The starting design is a 124-residue nanobody (VHH) directed against a DUF4926 domain-containing protein from Bacillaceae.

Target sequence: MNNPLCKLLEQVPEGTRVKELMMNGEDVSGVETFVEYDSVTGLAIFKNDSNSTFVAVAERIDMIEFITE

Starting nanobody: QVKLEESGGGSVQTGGSLRLTCAASGRTDDIIAMGWFRQAPGKEREFVSGIVWVIGHPGYADSVKGRFTISRDNAKNTVDLQMNSLKPEDTAIYYCAAATGGVSFDDEEDYDYWGQGTQVTVSS

Folding the sequences together gives this model.
Amino acid sequence: MNNPLCKLLEQVPEGTRVKELMMNGEDVSGVETFVEYDSVTGLAIFKNDSNSTFVAVAERIDMIEFITE
Amino acid sequence: QVKLEESGGGSVQTGGSLRLTCAASGRTDDIIAMGWFRQAPGKEREFVSGIVWVIGHPGYADSVKGRFTISRDNAKNTVDLQMNSLKPEDTAIYYCAAATGGVSFDDEEDYDYWGQGTQVTVSS
């Protein structure tokens, strides 16, 4: 079953800046922007600080905070 | 449990094109992303390109952007790397890799399975 965070990711626009991402109890450093979430695969895609791609299993995300304004 | 086999390597003159293919077999349902890395003689292995397997989201190293294109065919369980405008600096052994968990495309330690490599040689 999808958790509530996965449902919220469906509504986050591409390019939204990430303030903090926690997985497995730890901060995932270097993640810069949200690219997309695919509800069929359960994968969330981000850009990191080297402009490379970070792919996460969204059900394994503990917390994510986006930059507003 | 996942086996990767590269093909399509060879020799080409500067400015030429080659298309590499990586065929995945075994437990391919577990694959989250595929990547291409290369190692030139006397250098460390470096990231070339990656793709999110089912979604098709691609990524590229800066040195190959605009020249290389990664694509996948989920029905055939293959990933291709189309290499255009080849330079002598592209000469290397090219390795296919597969990740079955969360992965940063350019972090070779995130990839769980590796092919044996295919040689690409670009002559002047």

Residues are numbered sequentially along each chain, without an antibody numbering scheme. The nanobody sits mainly on target β-strands. In CDR1, I32 rests on target L43, while in CDR2, V54 meets target T41, I55 lies against target D38 and L43, and H57 covers target I45. CDR3 runs along a strand, with V103 and F105 forming backbone hydrogen bonds to target V55 and T53, respectively. Both pack on target V55, and F105 also on T53. Binder S104 hydrogen-bonds to target N48, and binder D106 to target S50 while leaning on target S52.

All structures and binding effects described here are computed and would need confirming by experiment. Each step mutates the reference, the best design up to that point, and is compared with it. Mutations always refer to the nanobody.

## Step 1: V103T

V103T in CDR3 is predicted to be neutral, so the reference stays. Threonine keeps the backbone hydrogen bond to target V55 but gives up valine's packing there, while binder I32 gains contact with that residue. The two side chains share a small, β-branched shape, which may matter more here than polarity.

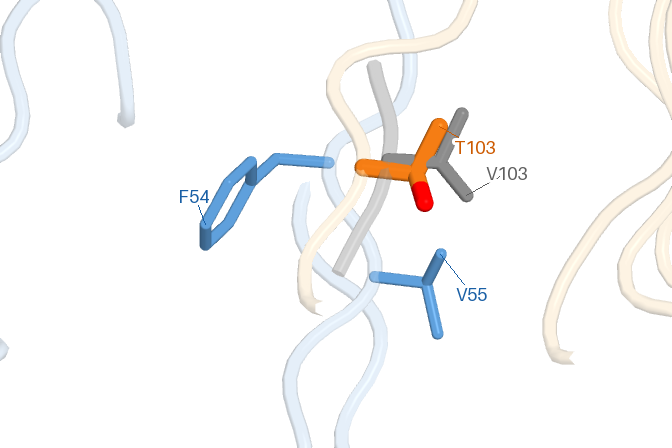
V103T beside target F54 and V55, with the old side chain in gray, the new one in orange and target residues in blue. In every panel, a dashed line is a polar contact in that particular model; the text counts only contacts that most of the models share.

## Step 2: I32V

With I32V in CDR1, the modelled interaction is about as strong as before, and the mutation is not kept. Valine still reaches target L43 and also touches V55, so this hydrophobic contact appears to tolerate a shorter side chain.

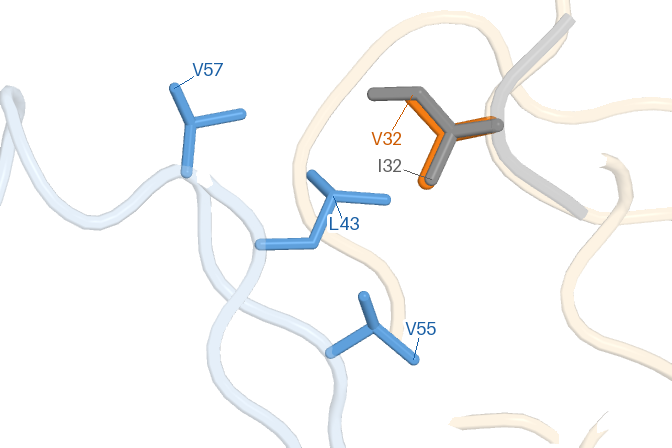
I32V with target L43, V55 and V57.

## Step 3: P58K/V103P

P58K/V103P ranks worse and is discarded. No reliable binding pose emerges. P58 in CDR2 has no stable contact to lose, whereas V103 pairs with the backbone of target V55. Proline lacks an amide hydrogen and could disrupt that pairing, although the two mutations are not separated.

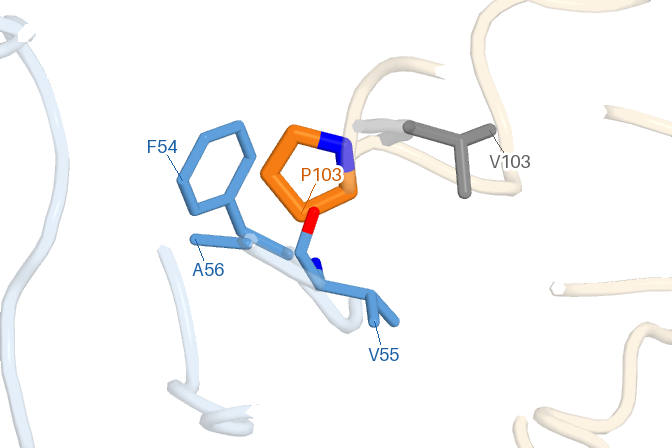
V103P laid onto the reference pose, near target F54, V55 and A56.

## Step 4: V103Y

V103Y is predicted to weaken binding and is set aside. The backbone bond and packing of valine against target V55 give way to an uncertain pose. Since threonine is tolerated, the likely difficulty is fitting a large ring beside the paired strands.

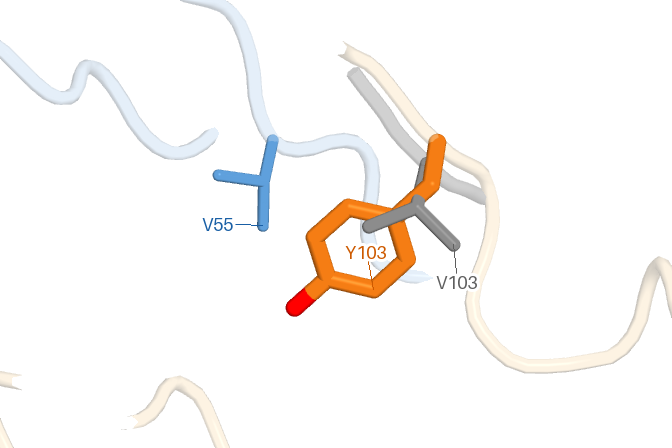
V103Y next to target V55.

## Step 5: G102R

G102R in CDR3 brings a predicted gain and becomes the reference. Glycine only grazes target V55, but arginine lies across target M23, V28, F54 and A56. These are nonpolar partners, so the benefit probably comes from arginine's long aliphatic stem covering them. Binder G101 also gains a backbone hydrogen bond to target V57, and binder I32 now packs on target V55.

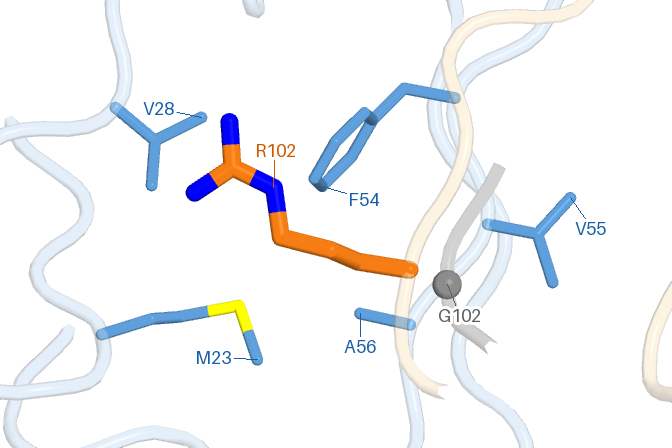
G102R among target M23, V28, F54, V55 and A56.

## Step 6: F105M

F105M in CDR3 makes the modelled interaction weaker and is rejected. The backbone bond to target T53 survives, but the ring's packing on T53 and V55 disappears, and binder R102 loses target V28. Flexible methionine seems a poor substitute for a broad, rigid face.

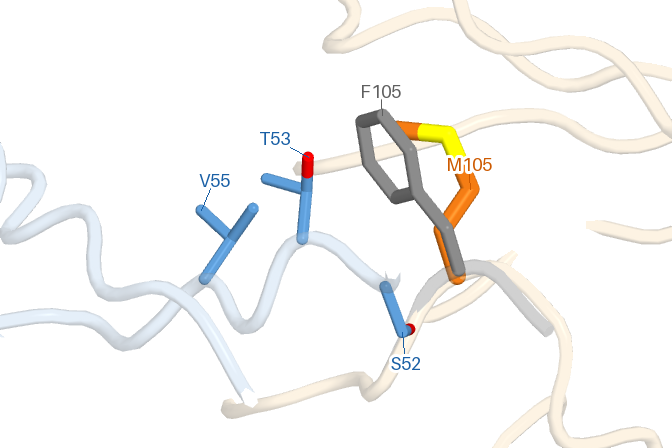
F105M with target S52, T53 and V55.

## Step 7: V103W/F105A

V103W/F105A gives a large predicted loss and is not retained. The mutated residues are those that pair with target V55 and T53, and the variant cannot be placed with confidence. Added bulk at 103 and removal of the ring at 105 could each be responsible.

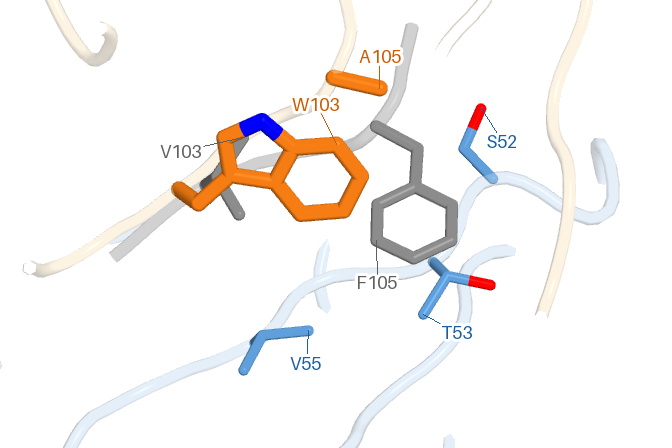
V103W/F105A near target S52, T53 and V55.

## Step 8: F105L

F105L is predicted to be deleterious, and phenylalanine stays. Leucine preserves the backbone bond and packing at target T53 but falls short of V55, and binder R102 again loses target V28. Hydrophobicity alone appears insufficient without the reach of the ring.

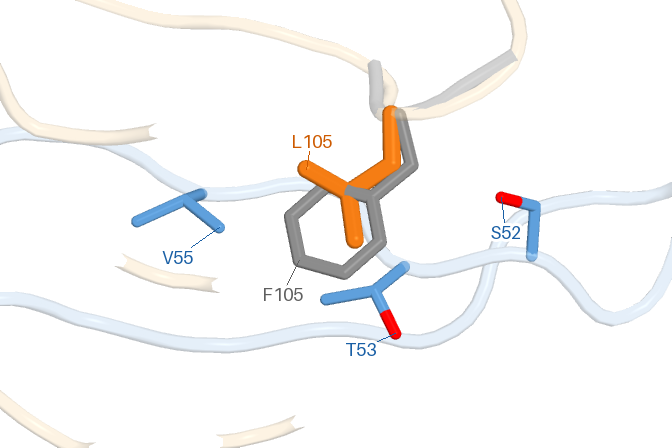
F105L beside target S52, T53 and V55.

## Step 9: V52Y

V52Y in CDR2 ranks far worse and is dropped. In the reference, valine nestles against target I45 and V55, whereas with tyrosine no dependable pose is found. The space over these two hydrophobic residues is probably too tight for an aromatic ring.

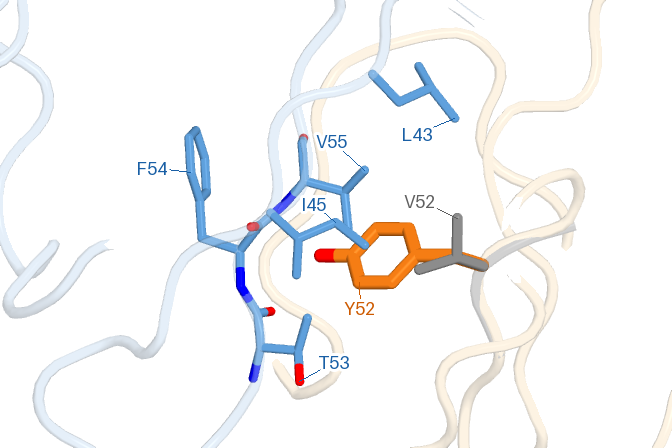
V52Y superimposed on the reference pose, with target L43, I45, T53, F54 and V55.

## Step 10: F105A

F105A alone is predicted to weaken binding sharply and is rejected. A methyl group cannot span target T53 and V55 as the ring does, and the pose becomes uncertain. This mutation could account for the loss in step 7, leaving the effect of V103W unknown.

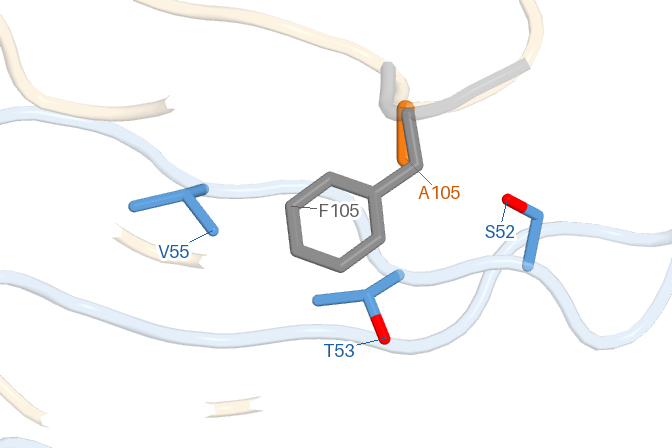
F105A with target S52, T53 and V55.

## Step 11: V52R/H57V

For V52R/H57V, the modelled interaction gets much weaker, and the reference stands. Both original CDR2 residues touch target I45, with V52 also on V55, and the variant has no convincing pose. Arginine may force bulk and charge onto a nonpolar patch, while valine at 57 may leave I45 less covered.

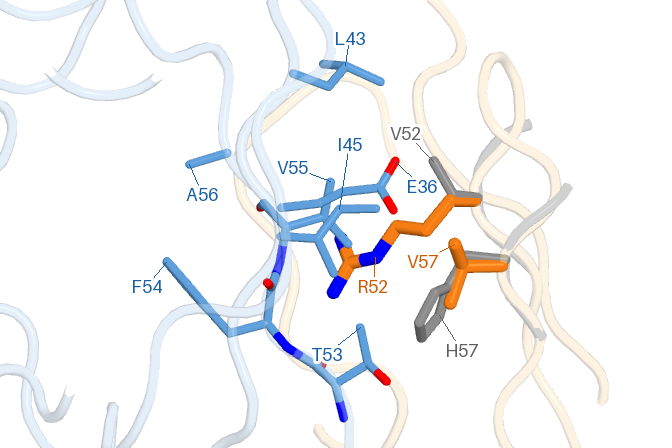
V52R/H57V laid onto the reference pose, near target E36, L43, I45, T53 and V55.

## Step 12: V52I/R102P

V52I/R102P is predicted to be strongly deleterious and is discarded, its pose unresolved. Proline removes the long side chain covering target M23, V28, F54 and A56 and constrains the CDR3 backbone. That is a plausible cause, but the extra carbon of isoleucine near target I45 and V55 may also contribute.

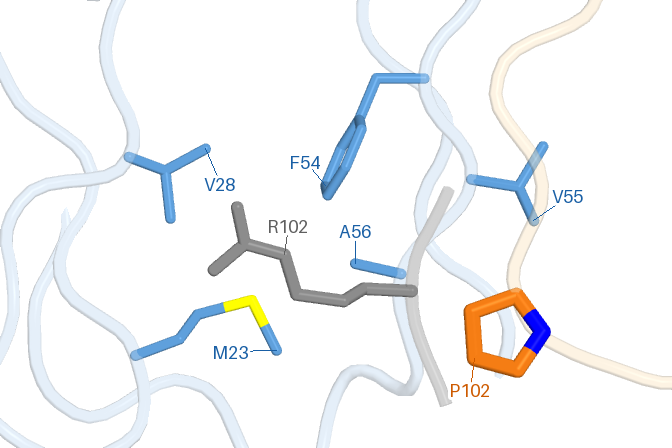
R102P facing target M23, V28, F54, V55 and A56.

## Step 13: F105G

A large predicted loss follows F105G, which is not kept, and the binding pose is no longer well defined. Glycine offers no side chain to target T53 or V55 and may loosen the paired backbone. Across the substitutions at 105, medium-sized side chains cost less than very small ones, and none matches phenylalanine.

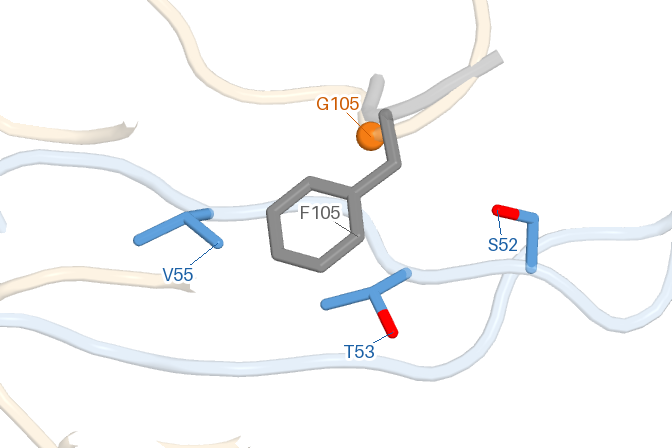
F105G placed on the reference pose, beside target S52, T53 and V55.

## Step 14: I32T/S104N

I32T/S104N ranks about level with the reference, which remains in place. Threonine merely brushes target L43 and V57, where isoleucine packs on L43 and V55. Asparagine keeps the hydrogen bond to target N48 and adds contact with target F54. Elsewhere, binder V52 loses target V55, G101 its bond to target V57, and R102 target V28. The contacts do not readily explain why these losses cost so little.

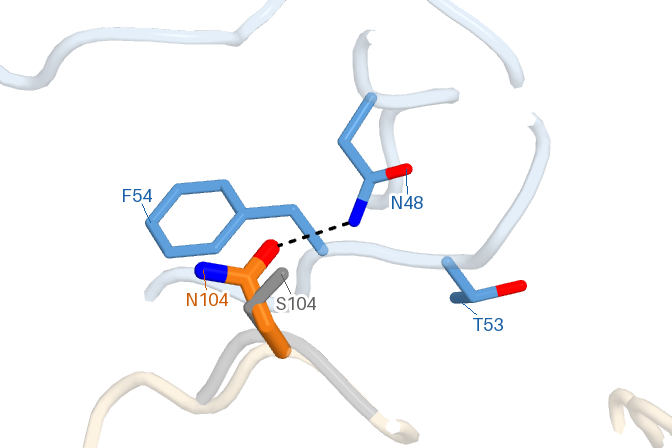
S104N with target N48, T53 and F54.

## Step 15: G101N/V103I

G101N/V103I is predicted to weaken binding greatly and is rejected. The original CDR3 residues bond to the backbone of target V57 and V55, and the variant yields no trustworthy pose. Position 101 may need the flexibility of glycine, or isoleucine may already be too large at 103; the pair cannot distinguish these explanations.

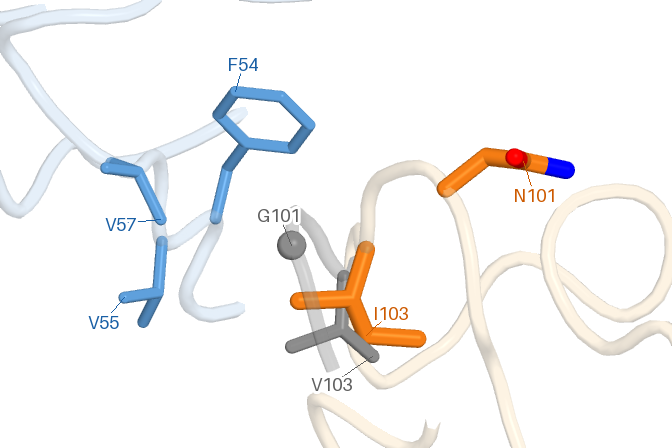
G101N/V103I near target F54, V55 and V57.

## Step 16: I32L/I55M

With I32L/I55M the modelled interaction gets stronger, and this variant becomes the reference. Leucine keeps the contacts with target L43 and V55. Methionine retains target D38, L43 and I45 and extends to E36 and T41, although binder G101 loses its bond to target V57 and R102 its contact with target V28. A longer, flexible side chain plausibly fits this mixed surface better, but neither mutation is tested alone.

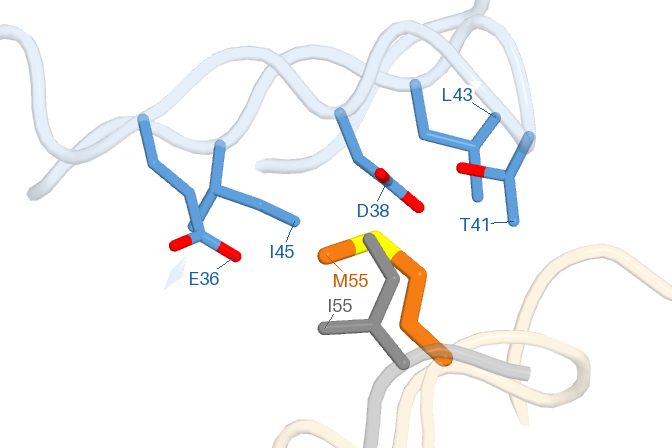
I55M over target E36, D38, T41, L43 and I45.

## Step 17: V52N/V103Y

V52N/V103Y ranks far worse and is set aside, with no secure placement on the target. Both valines engage target V55 in the reference, 52 by packing and 103 through the backbone. Tyrosine at 103 is already a predicted loss in step 4, and a polar amide on the hydrophobic patch may add to it.

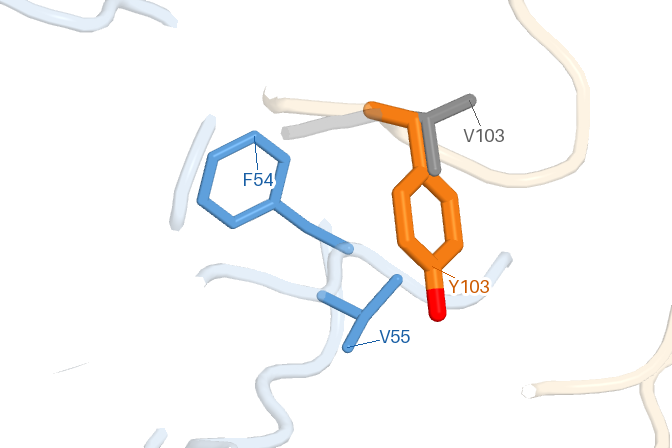
V103Y overlaid on the reference pose, beside target F54 and V55.

## Step 18: H57Y/V103T

H57Y/V103T is predicted to be beneficial and is carried forward as the reference. Histidine touches only target I45, whereas the larger tyrosine ring also reaches V35 and T53. Threonine maintains the backbone bond to target V55, while binder R102 regains target V28 and M55 loses target E36. Because V103T alone is neutral in step 1, tyrosine is the likelier source of the gain, though the background has since changed.

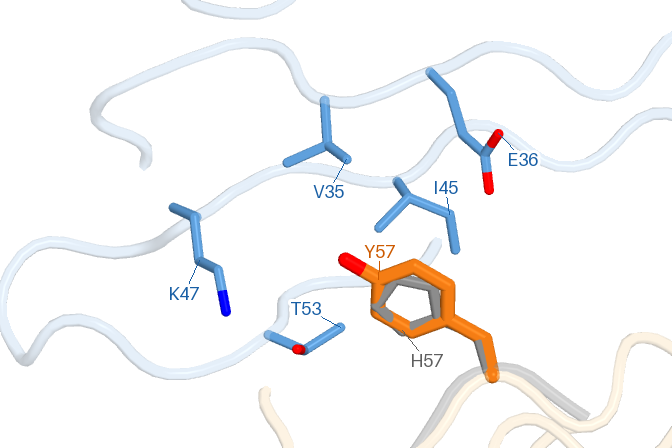
H57Y with target V35, E36, I45, K47 and T53.

## Step 19: D29S/E109D

D29S/E109D leaves predicted binding essentially unchanged and is not adopted. Neither position, in CDR1 and CDR3 respectively, has a lasting target contact before or after, which probably explains the lack of effect. Binder L32 loses contact with target V55 at no evident cost.

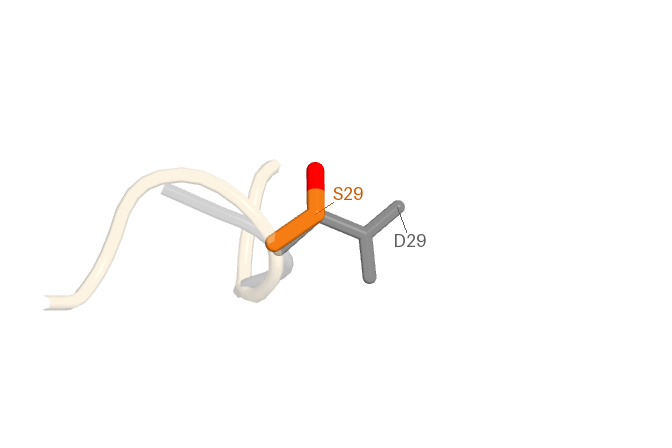
D29S, with no target residue close enough to be drawn.

## The resulting design and the target's preferences

The best design is that of step 18, carrying I32L/I55M/H57Y/G102R/V103T. It ranks far better than the start, and its interface is predicted with confidence.

Final nanobody: QVKLEESGGGSVQTGGSLRLTCAASGRTDDILAMGWFRQAPGKEREFVSGIVWVMGYPGYADSVKGRFTISRDNAKNTVDLQMNSLKPEDTAIYYCAAATGRTSFDDEEDYDYWGQGTQVTVSS

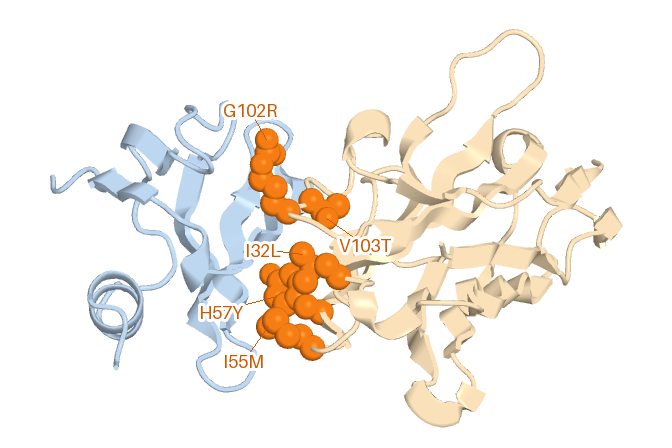
The final complex, with the target in pale blue, the nanobody in pale orange and side chains that differ from the start as orange spheres.

The predictions favor a CDR3 that pairs its backbone with target T53 and V55, using a small β-branched valine or threonine at binder position 103 and phenylalanine at 105. They favor a long side chain at 102, here arginine, to cover target M23, V28, F54 and A56. Binder D106 supplies polar contacts, hydrogen-bonding to target N48 and S50 in the final model.

On the neighboring surface, the predictions favor a compact binder V52 against target V55, methionine at 55 across target D38, T41, L43 and I45, and tyrosine at 57 over target V35, I45 and T53, the last two supported only by paired mutations. Binder V54 stays on target T41 and is never varied. Position 32, leucine on target L43 and V55 in the final design, is comparatively tolerant.

The changes to avoid, according to the predictions, are tyrosine at 52 or 103 and smaller, non-aromatic residues at 105. Proline at 102 or 103, asparagine at 101 and the other replacements at 52 are also suspect, though they appear only in combinations.